Researcher: The target is an XRE family transcriptional regulator from Idiomarinaceae.

Target sequence: MSSSKVSECLQVLGALIKRTRAKRMDQEEFALRVGCSSKTVSRMELGQPVNSETLLQALELLGLIDDFIITAEQQLKLAATNPSRHRAGADPDKDFPNDF

Starting binder sequence: PSPGEKAVAGLLLILQIMNIRELVKERAPAAEINAAVDKALRTVDEHVREGHIDEAEAEQWRRQIEQLRRPQ

Predicted structure:
Amino acid sequence: MSSSKVSECLQVLGALIKRTRAKRMDQEEFALRVGCSSKTVSRMELGQPVNSETLLQALELLGLIDDFIITAEQQLKLAATNPSRHRAGADPDKDFPNDF
Amino acid sequence: PSPGEKAVAGLLLILQIMNIRELVKERAPAAEINAAVDKALRTVDEHVREGHIDEAEAEQWRRQIEQLRRPQ
């Protein structure tokens, strides 16, 4: 089961939502824009489970979906420039010998 | 590990990097930023031990995470 990593994801997402939201608006205003209660905002910011549509709407409103894409793309660019990167973790001659 | 477990493992690292980048942007204390960097590096080590990423992938993550470290 990967439930502990999922919980860690929710905790990091909650922290990101809280800090990003706090720069722009209070919890009550944020709840109105997302379409949920202020109590739901508090639960989400603590990393507690909420309705997935509510979570995604919060992330989109704060621009965190875009930040995720940018961060993931930066990881891909670093991988492309790493000269030691080969076919990661594979030995092509042993697992997939081309000459046979 | 299942493809879903590997995806969640990658997601966690991306979110930790986003969190560190926000701390840097907000000019959080270097100690706080570096604690988050160290936590992300420990997560990379866990992912290797759990078989979610190999050492080549781990080095790519470590390189990206280490760039965020701040001098104290």

Every structure and every outcome discussed here is computed, not measured in a laboratory.

Researcher: The starting design is the first baseline. Trial one combines I17→V + E50→R + A56→G + Q64→E. Is that an upgrade for binding?

Modeller: No, it's a predicted downgrade, a plain one, so the baseline stays. Binder E50, on helix 2, forms a salt bridge with target K5; R50 puts a second positive charge beside that lysine. On helix 3, Q64 rests against target Q75 and L78, while E64 only grazes Q75. V17, on helix 1, still touches T71, and position 56 has no lasting contact either way. The charge clash at K5 probably contributes, but the four mutations can't be separated.

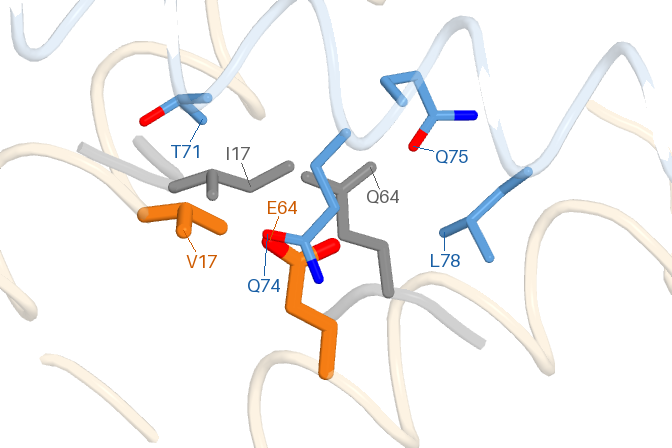
Q64→E and I17→V, with the old side chains gray, the new ones orange, and target residues T71, Q74, Q75 and L78 blue. Throughout, dashed lines are the polar contacts of just the one model drawn; only those that persist from model to model count as bonds in the text.

Researcher: From the same baseline, take N19→V + H47→D + Q60→D + Q67→Y. Does the variant gain or lose affinity?

Modeller: It gains affinity, by a plain predicted margin, and all four mutations carry forward. On helix 2, H47 merely sits against target K5, whereas D47 forms a salt bridge with it. That opposite-charge pairing is a likely contributor. On helix 1, V19 keeps N19's contact with target L16 but gives up a hydrogen bond to target R19. D60, on helix 3, has only light contacts, much like Q60, and Y67 has no lasting contact. The gain belongs to the set.

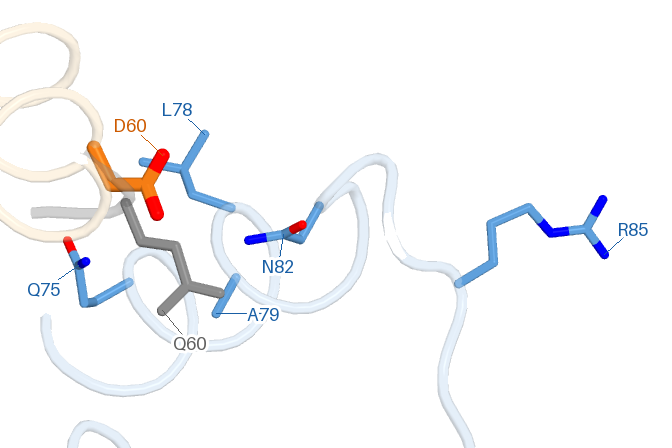
Q60→D, shown with target residues Q75, L78, A79, N82 and R85.

Researcher: Now V19→Y alone, on the new baseline. Good idea or bad idea?

Modeller: Good idea: predicted affinity rises plainly, and Y19 joins the baseline. V19 reaches only target L16. Y19 covers A15, L16 and R19, and binder E22 no longer sits close to the like-charged D67. As this is a single mutation, the gain is its own. The larger aromatic side chain probably helps by covering more of the target's surface.

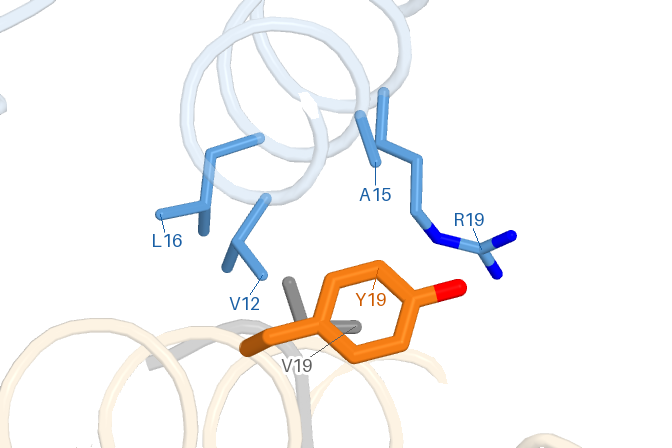
V19→Y, shown with target residues V12, A15, L16 and R19.

Researcher: Next, L11→W + Y19→V + A56→Q + R63→L. What does that do to binding?

Modeller: It impairs binding, with a large predicted drop, so the baseline keeps Y19. V19 shrinks back to touching L16 alone, undoing a change already predicted to help. On the same helix, L11 packs against target C9 and F68, but W11 keeps only F68. Q56, on helix 3, picks up R85, and L63 finds no lasting contact. Losing Y19's coverage probably accounts for part of the fall; how much W11 adds is unclear.

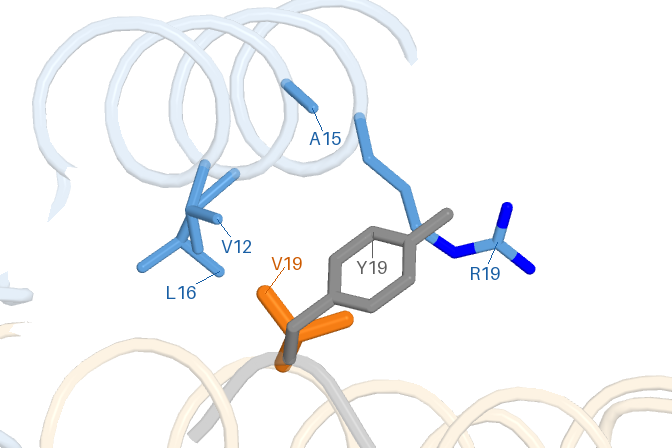
Y19→V, shown with target residues V12, A15, L16 and R19.

Researcher: L12→I by itself: helps, hurts, or neutral?

Modeller: Hurts, and badly, in the prediction; L12 stays. The surprise is that I12, on helix 1, still touches the same target residues as L12: K5, E8 and C9. The changes lie around it. Binder A9 loses K5, L15 loses C9, and E26 loses its salt bridge with K23, while Q16 gains V12. Isoleucine is as greasy as leucine but differently branched, so shape may matter here. The contacts alone don't explain so large a drop.

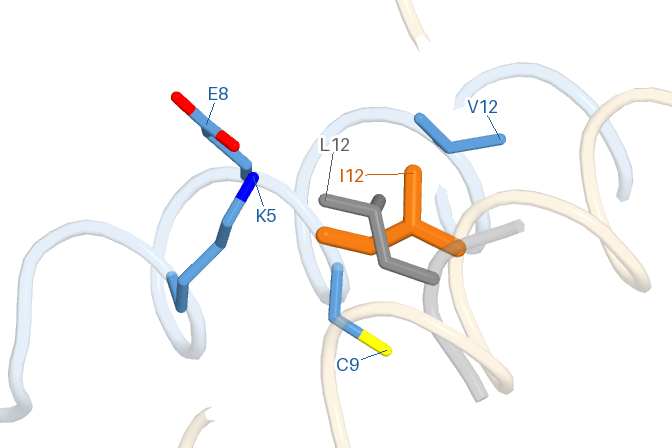
L12→I, shown with target residues K5, E8, C9 and V12.

Researcher: What about L11→I + L12→A + M18→K + R21→Y, all on helix 1? Is it an upgrade over the baseline?

Modeller: No, it's a large predicted downgrade, and the baseline is unchanged. The model can't place this variant reliably, so its new contacts can't be read. In the baseline, L11 covers C9 and F68; L12 covers K5, E8 and C9; M18 lies against L16, D67, F68 and T71; and R21 hydrogen-bonds to T71 and Q74. Trimming L12 and putting a charge in M18's largely greasy surroundings are plausible causes, though the mutations aren't isolated.

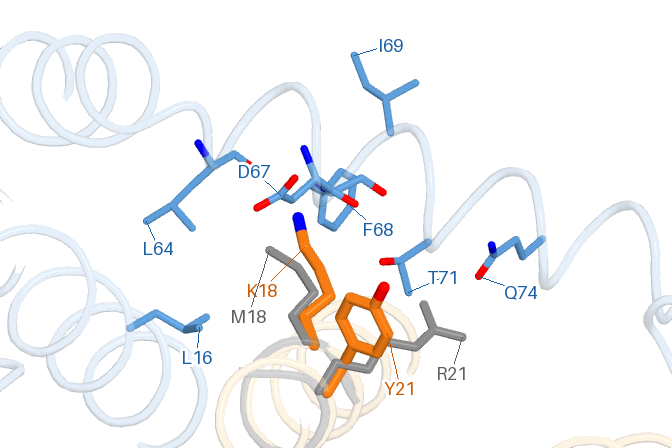
M18→K and R21→Y laid onto the earlier design's pose, with target residues L16, L64, D67, F68, I69, T71 and Q74.

Researcher: L23→A, a single mutation near the end of helix 1. Does it gain or lose affinity?

Modeller: It loses affinity, a plain predicted drop, so L23 remains. L23 lies against target R19, and A23 scarcely reaches it. Binder M18 gains contact with L64, and E26 now packs against R19, but those additions don't make up the difference. The likely reason is size: alanine is too short to cover the arginine as leucine does.

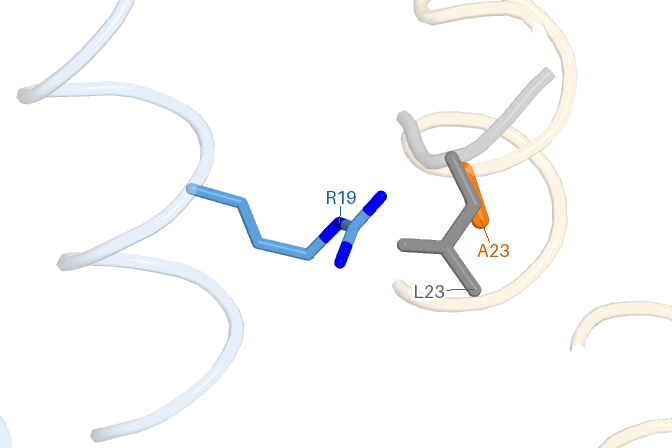
L23→A, shown with target residue R19.

Researcher: L15→D + Y19→I + E26→D + D60→V: good idea or bad idea?

Modeller: Bad idea; predicted binding drops sharply, and none of it is kept. There is no trustworthy placement for the variant, so only the old contacts can be described. L15 sits among target C9, V12, L13 and F68, and Y19 covers A15, L16 and R19. E26 bridges R19 and K23, and D60 hydrogen-bonds to N82. A charged aspartate in L15's greasy surroundings is a probable culprit, but the other three changes may contribute.

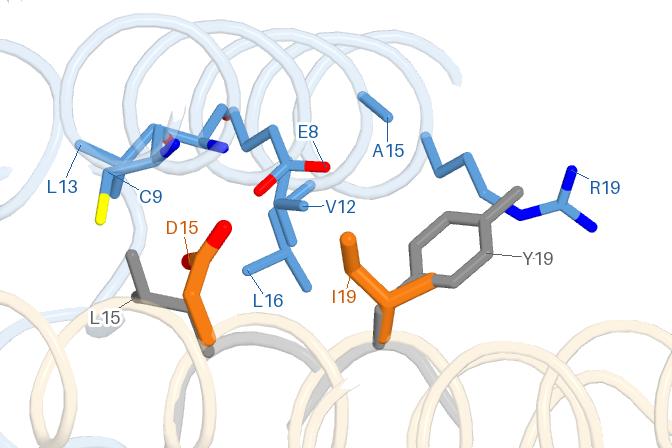
L15→D and Y19→I laid onto the earlier design's pose, with target residues E8, C9, V12, L13, A15, L16 and R19.

Researcher: Try G10→T + R21→K + D60→H on the baseline. What happens to binding?

Modeller: The prediction is that it enhances binding, plainly, and all three mutations carry forward. H60, on helix 3, keeps D60's hydrogen bond to target N82 and adds contact with L78 and A79. On helix 1, T10 just brushes L76, while K21 keeps a hydrogen bond to Q74 but loses the one to T71. Binder I17 and Q64 both gain contact with Q75. H60's broader contact may help, though no mutation can be credited alone.

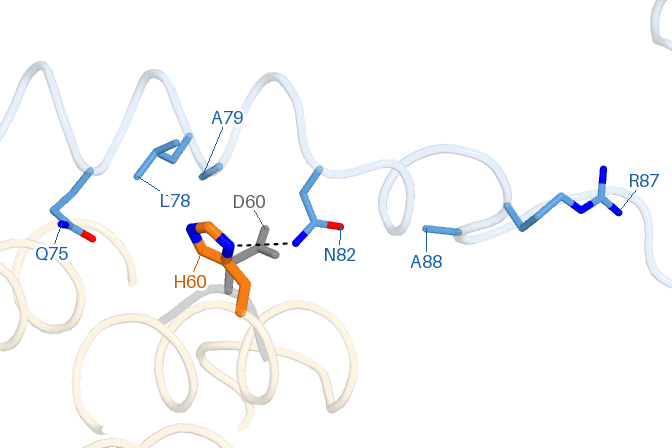
D60→H, shown with target residues Q75, L78, A79, N82, R87 and A88.

Researcher: With T10, K21 and H60 now in the baseline, rate L11→R + L12→I + L15→V.

Modeller: Hurts, by a large predicted margin; all three leucines stay. Again the variant has no dependable pose. L11 normally meets C9 and F68, L12 meets E8 and C9, and L15 fills a patch formed by C9, V12, L13 and F68. L12→I was already harmful alone, so it probably contributes here. A positive charge at L11 also looks ill-suited to its surroundings, but its share is unknown.

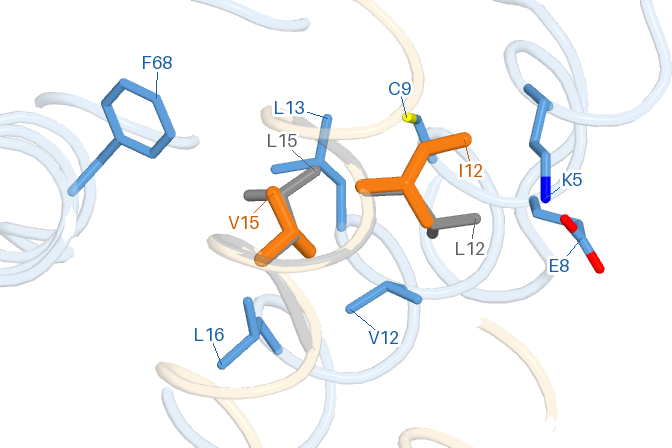
L15→V and L12→I laid onto the earlier design's pose, with target residues K5, E8, C9, V12, L13, L16 and F68.

Researcher: I14→L + L23→V + E26→K, again on helix 1. Is this an upgrade?

Modeller: No, it's a predicted downgrade, and a large one, so the baseline holds. E26 makes salt bridges with target R19 and K23; K26 instead crowds K23 with a matching positive charge. That reversal is the likeliest problem. L14 keeps F68 and A72 but trades T71 and L76 for Q75. V23 still touches R19, and binder E22 gains L16. The separate effects remain unresolved.

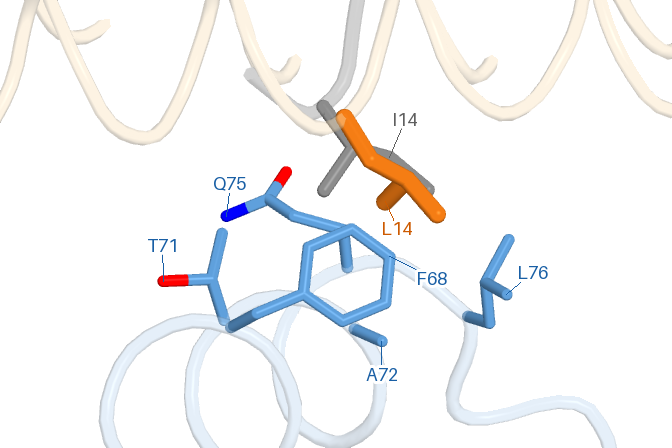
I14→L, shown with target residues F68, T71, A72, Q75 and L76.

Researcher: Consider L12→F + E50→L + H52→R. Does the variant gain or lose affinity?

Modeller: It loses affinity, heavily, according to the prediction; nothing carries forward. F12 touches more than L12 does, adding K5 and V12 to E8 and C9, yet the design gets worse. Meanwhile L50 abandons the salt bridge with K5, and R52, in a loop, brings a like charge near that lysine. Binder E46 loses its own K5 salt bridge, and V8 loses V6. Weakened charge pairing around K5 is a reasonable explanation, but F12 may also be at fault.

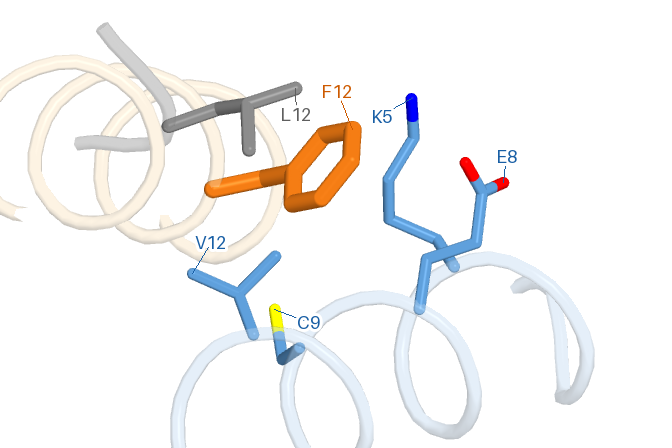
L12→F, shown with target residues K5, E8, C9 and V12.

Researcher: Three aromatics at once: L12→F + L15→F + Y19→F. Good idea or bad?

Modeller: Bad idea; predicted binding falls a long way, and the baseline stands. The direct contacts look healthy: F12 gains K5 and V12, F15 keeps all four of L15's partners, and F19 adds V12 to Y19's set. Elsewhere, L11 loses C9, E26 loses its K23 salt bridge, and E46 loses K5. The bulk may disturb the surrounding fit, but which phenylalanine matters most can't be told.

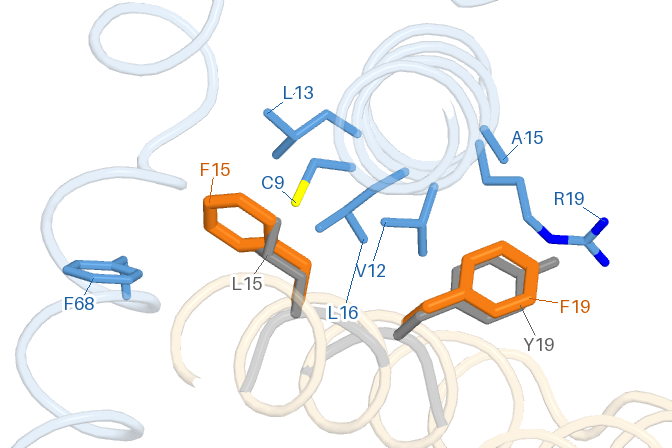
L15→F and Y19→F, shown with target residues C9, V12, L13, A15, L16, R19 and F68.

Researcher: Going smaller at 12 instead: L12→A + I17→L + E32→Y. What does it do?

Modeller: It impairs binding, with another large predicted loss, and the baseline is kept. A12 only skims C9 and loses E8. On helix 2, E32 has a salt bridge with target R19 that Y32 can't replace. L17 still rests on Q75, but E50 loses its K5 salt bridge and Q64 loses Q75. The lost bulk at 12 and lost charge at 32 both plausibly hurt.

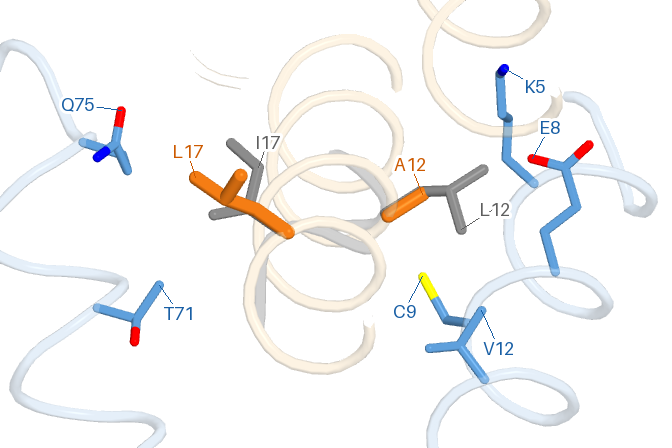
L12→A and I17→L, shown with target residues K5, E8, C9, V12, T71 and Q75.

Researcher: L12→S + L15→K + T43→S: helps, hurts, or neutral?

Modeller: Hurts, and the predicted loss is large; the baseline is unchanged. No reliable pose emerges. L12 and L15 are the greasy side chains facing C9 and its neighbours, while T43, on helix 2, has only a faint touch on K5. Swapping two leucines for a small polar residue and a charged one probably removes much of that packing, though the pair isn't separated.

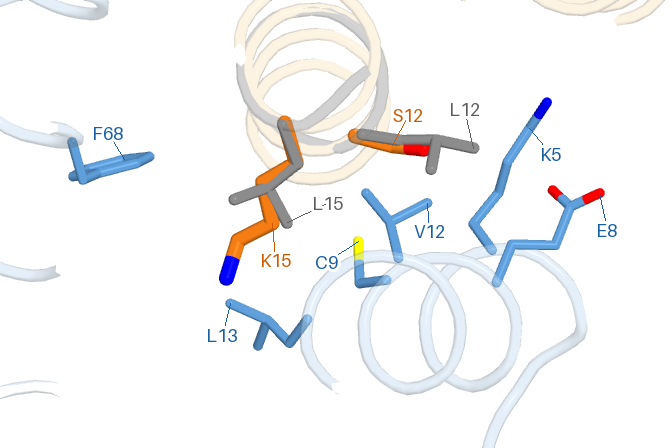
L15→K and L12→S laid onto the earlier design's pose, with target residues K5, E8, C9, V12, L13 and F68.

Researcher: E22→L + H60→M + R63→L. Is this an upgrade over the baseline?

Modeller: No, it's a sideways move: predicted binding is about the same, and the baseline isn't replaced. E22, on helix 1, swaps a salt bridge with K23 for contact with L16. M60 keeps L78 and touches N82, but loses A79 and the hydrogen bond. L63 has no lasting contact, and Q64 loses Q75. Gains and losses may cancel, which the contacts can't confirm.

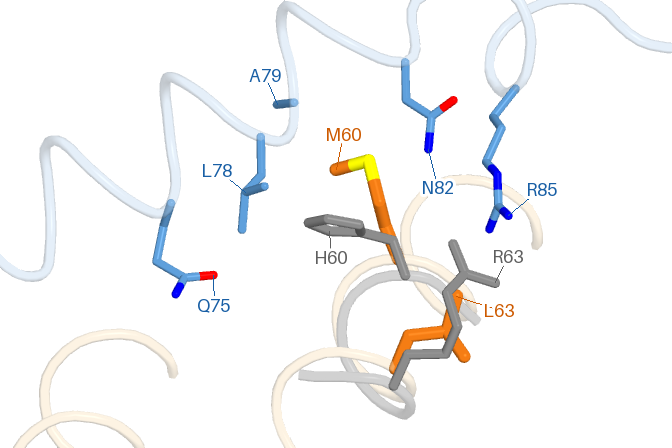
H60→M and R63→L, shown with target residues Q75, L78, A79, N82 and R85.

Researcher: And L15→I + E32→N + H60→I? Gain or loss of affinity?

Modeller: A loss, plain rather than large, in the prediction; the baseline stays. I15 keeps C9, V12 and L13 but loses F68. N32 drops the salt bridge with target R19, and I60 keeps L78 and A79 without the hydrogen bond to N82. Some contacts appear elsewhere, including Y19 with V12 and E22 with L16. Losing the charge at 32 is one likely cost among several.

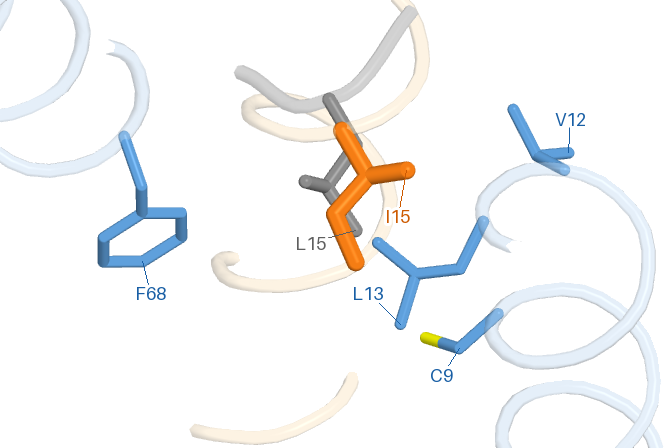
L15→I, shown with target residues C9, V12, L13 and F68.

Researcher: L12→G + E32→K + D47→L + Q64→V: good idea or bad idea?

Modeller: Bad idea; predicted binding drops by a large margin, and nothing is adopted. The pose is too uncertain to read. The baseline has L12 against E8 and C9, E32 paired with R19, D47 paired with K5, and Q64 against Q75. Glycine removes the side chain at 12, and K32 would replace an attractive charge with a repulsive one. Both probably hurt, in unknown proportion.

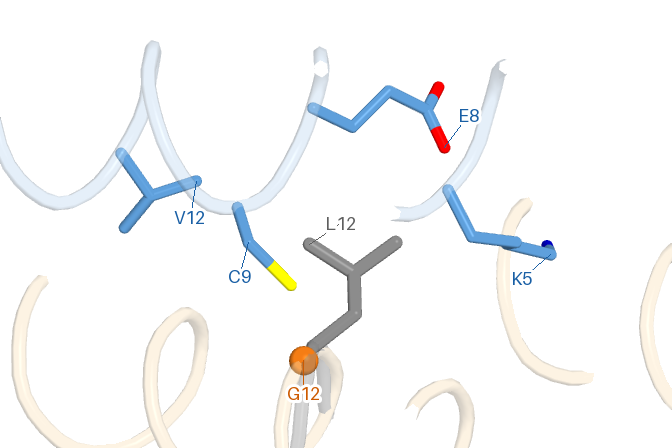
L12→G laid onto the earlier design's pose, with target residues K5, E8, C9 and V12.

Researcher: So which design stands at the end?

Modeller: The baseline set by G10→T + R21→K + D60→H, which also carries V19→Y and the earlier D47 and Y67. Its predicted binding is far better than the starting design's.

Final binder sequence: PSPGEKAVATLLLILQIMYIKELVKERAPAAEINAAVDKALRTVDEDVREGHIDEAEAEHWRRQIEYLRRPQ

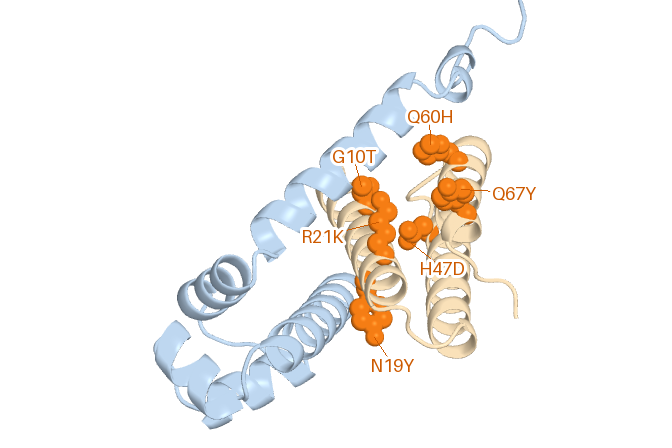
The whole final complex, target pale blue and binder pale orange, with side chains that differ from the start as orange spheres.

Researcher: What does this target want from a binder?

Modeller: The predictions favor a greasy face on helix 1, bordered by negative charges. L12 is the firmest requirement: isoleucine alone is costly, and every set replacing this leucine fares far worse. L11 and L15 also look best as leucines beside C9 and F68, though their replacements were only tried in company. Keep Y19 for its broad contact with A15, L16 and R19; its advantage over valine is isolated. L23 should keep its bulk against R19, since alanine alone weakens the prediction.

Around that face, the predictions favor acids facing the target's basic residues: D47 and E50 toward K5, E26 toward R19 and K23, and E32 toward R19. Avoid positive charges there, with the caution that these swaps always came in groups. E22 seems more negotiable, as a set containing leucine there holds steady. On helix 3, H60 suits L78, A79 and N82, but methionine appears in that same neutral set, so histidine isn't proven essential. Above all, don't judge a mutation by its own contacts alone: I12 and F12 keep or extend theirs, yet their designs are predicted to bind much worse.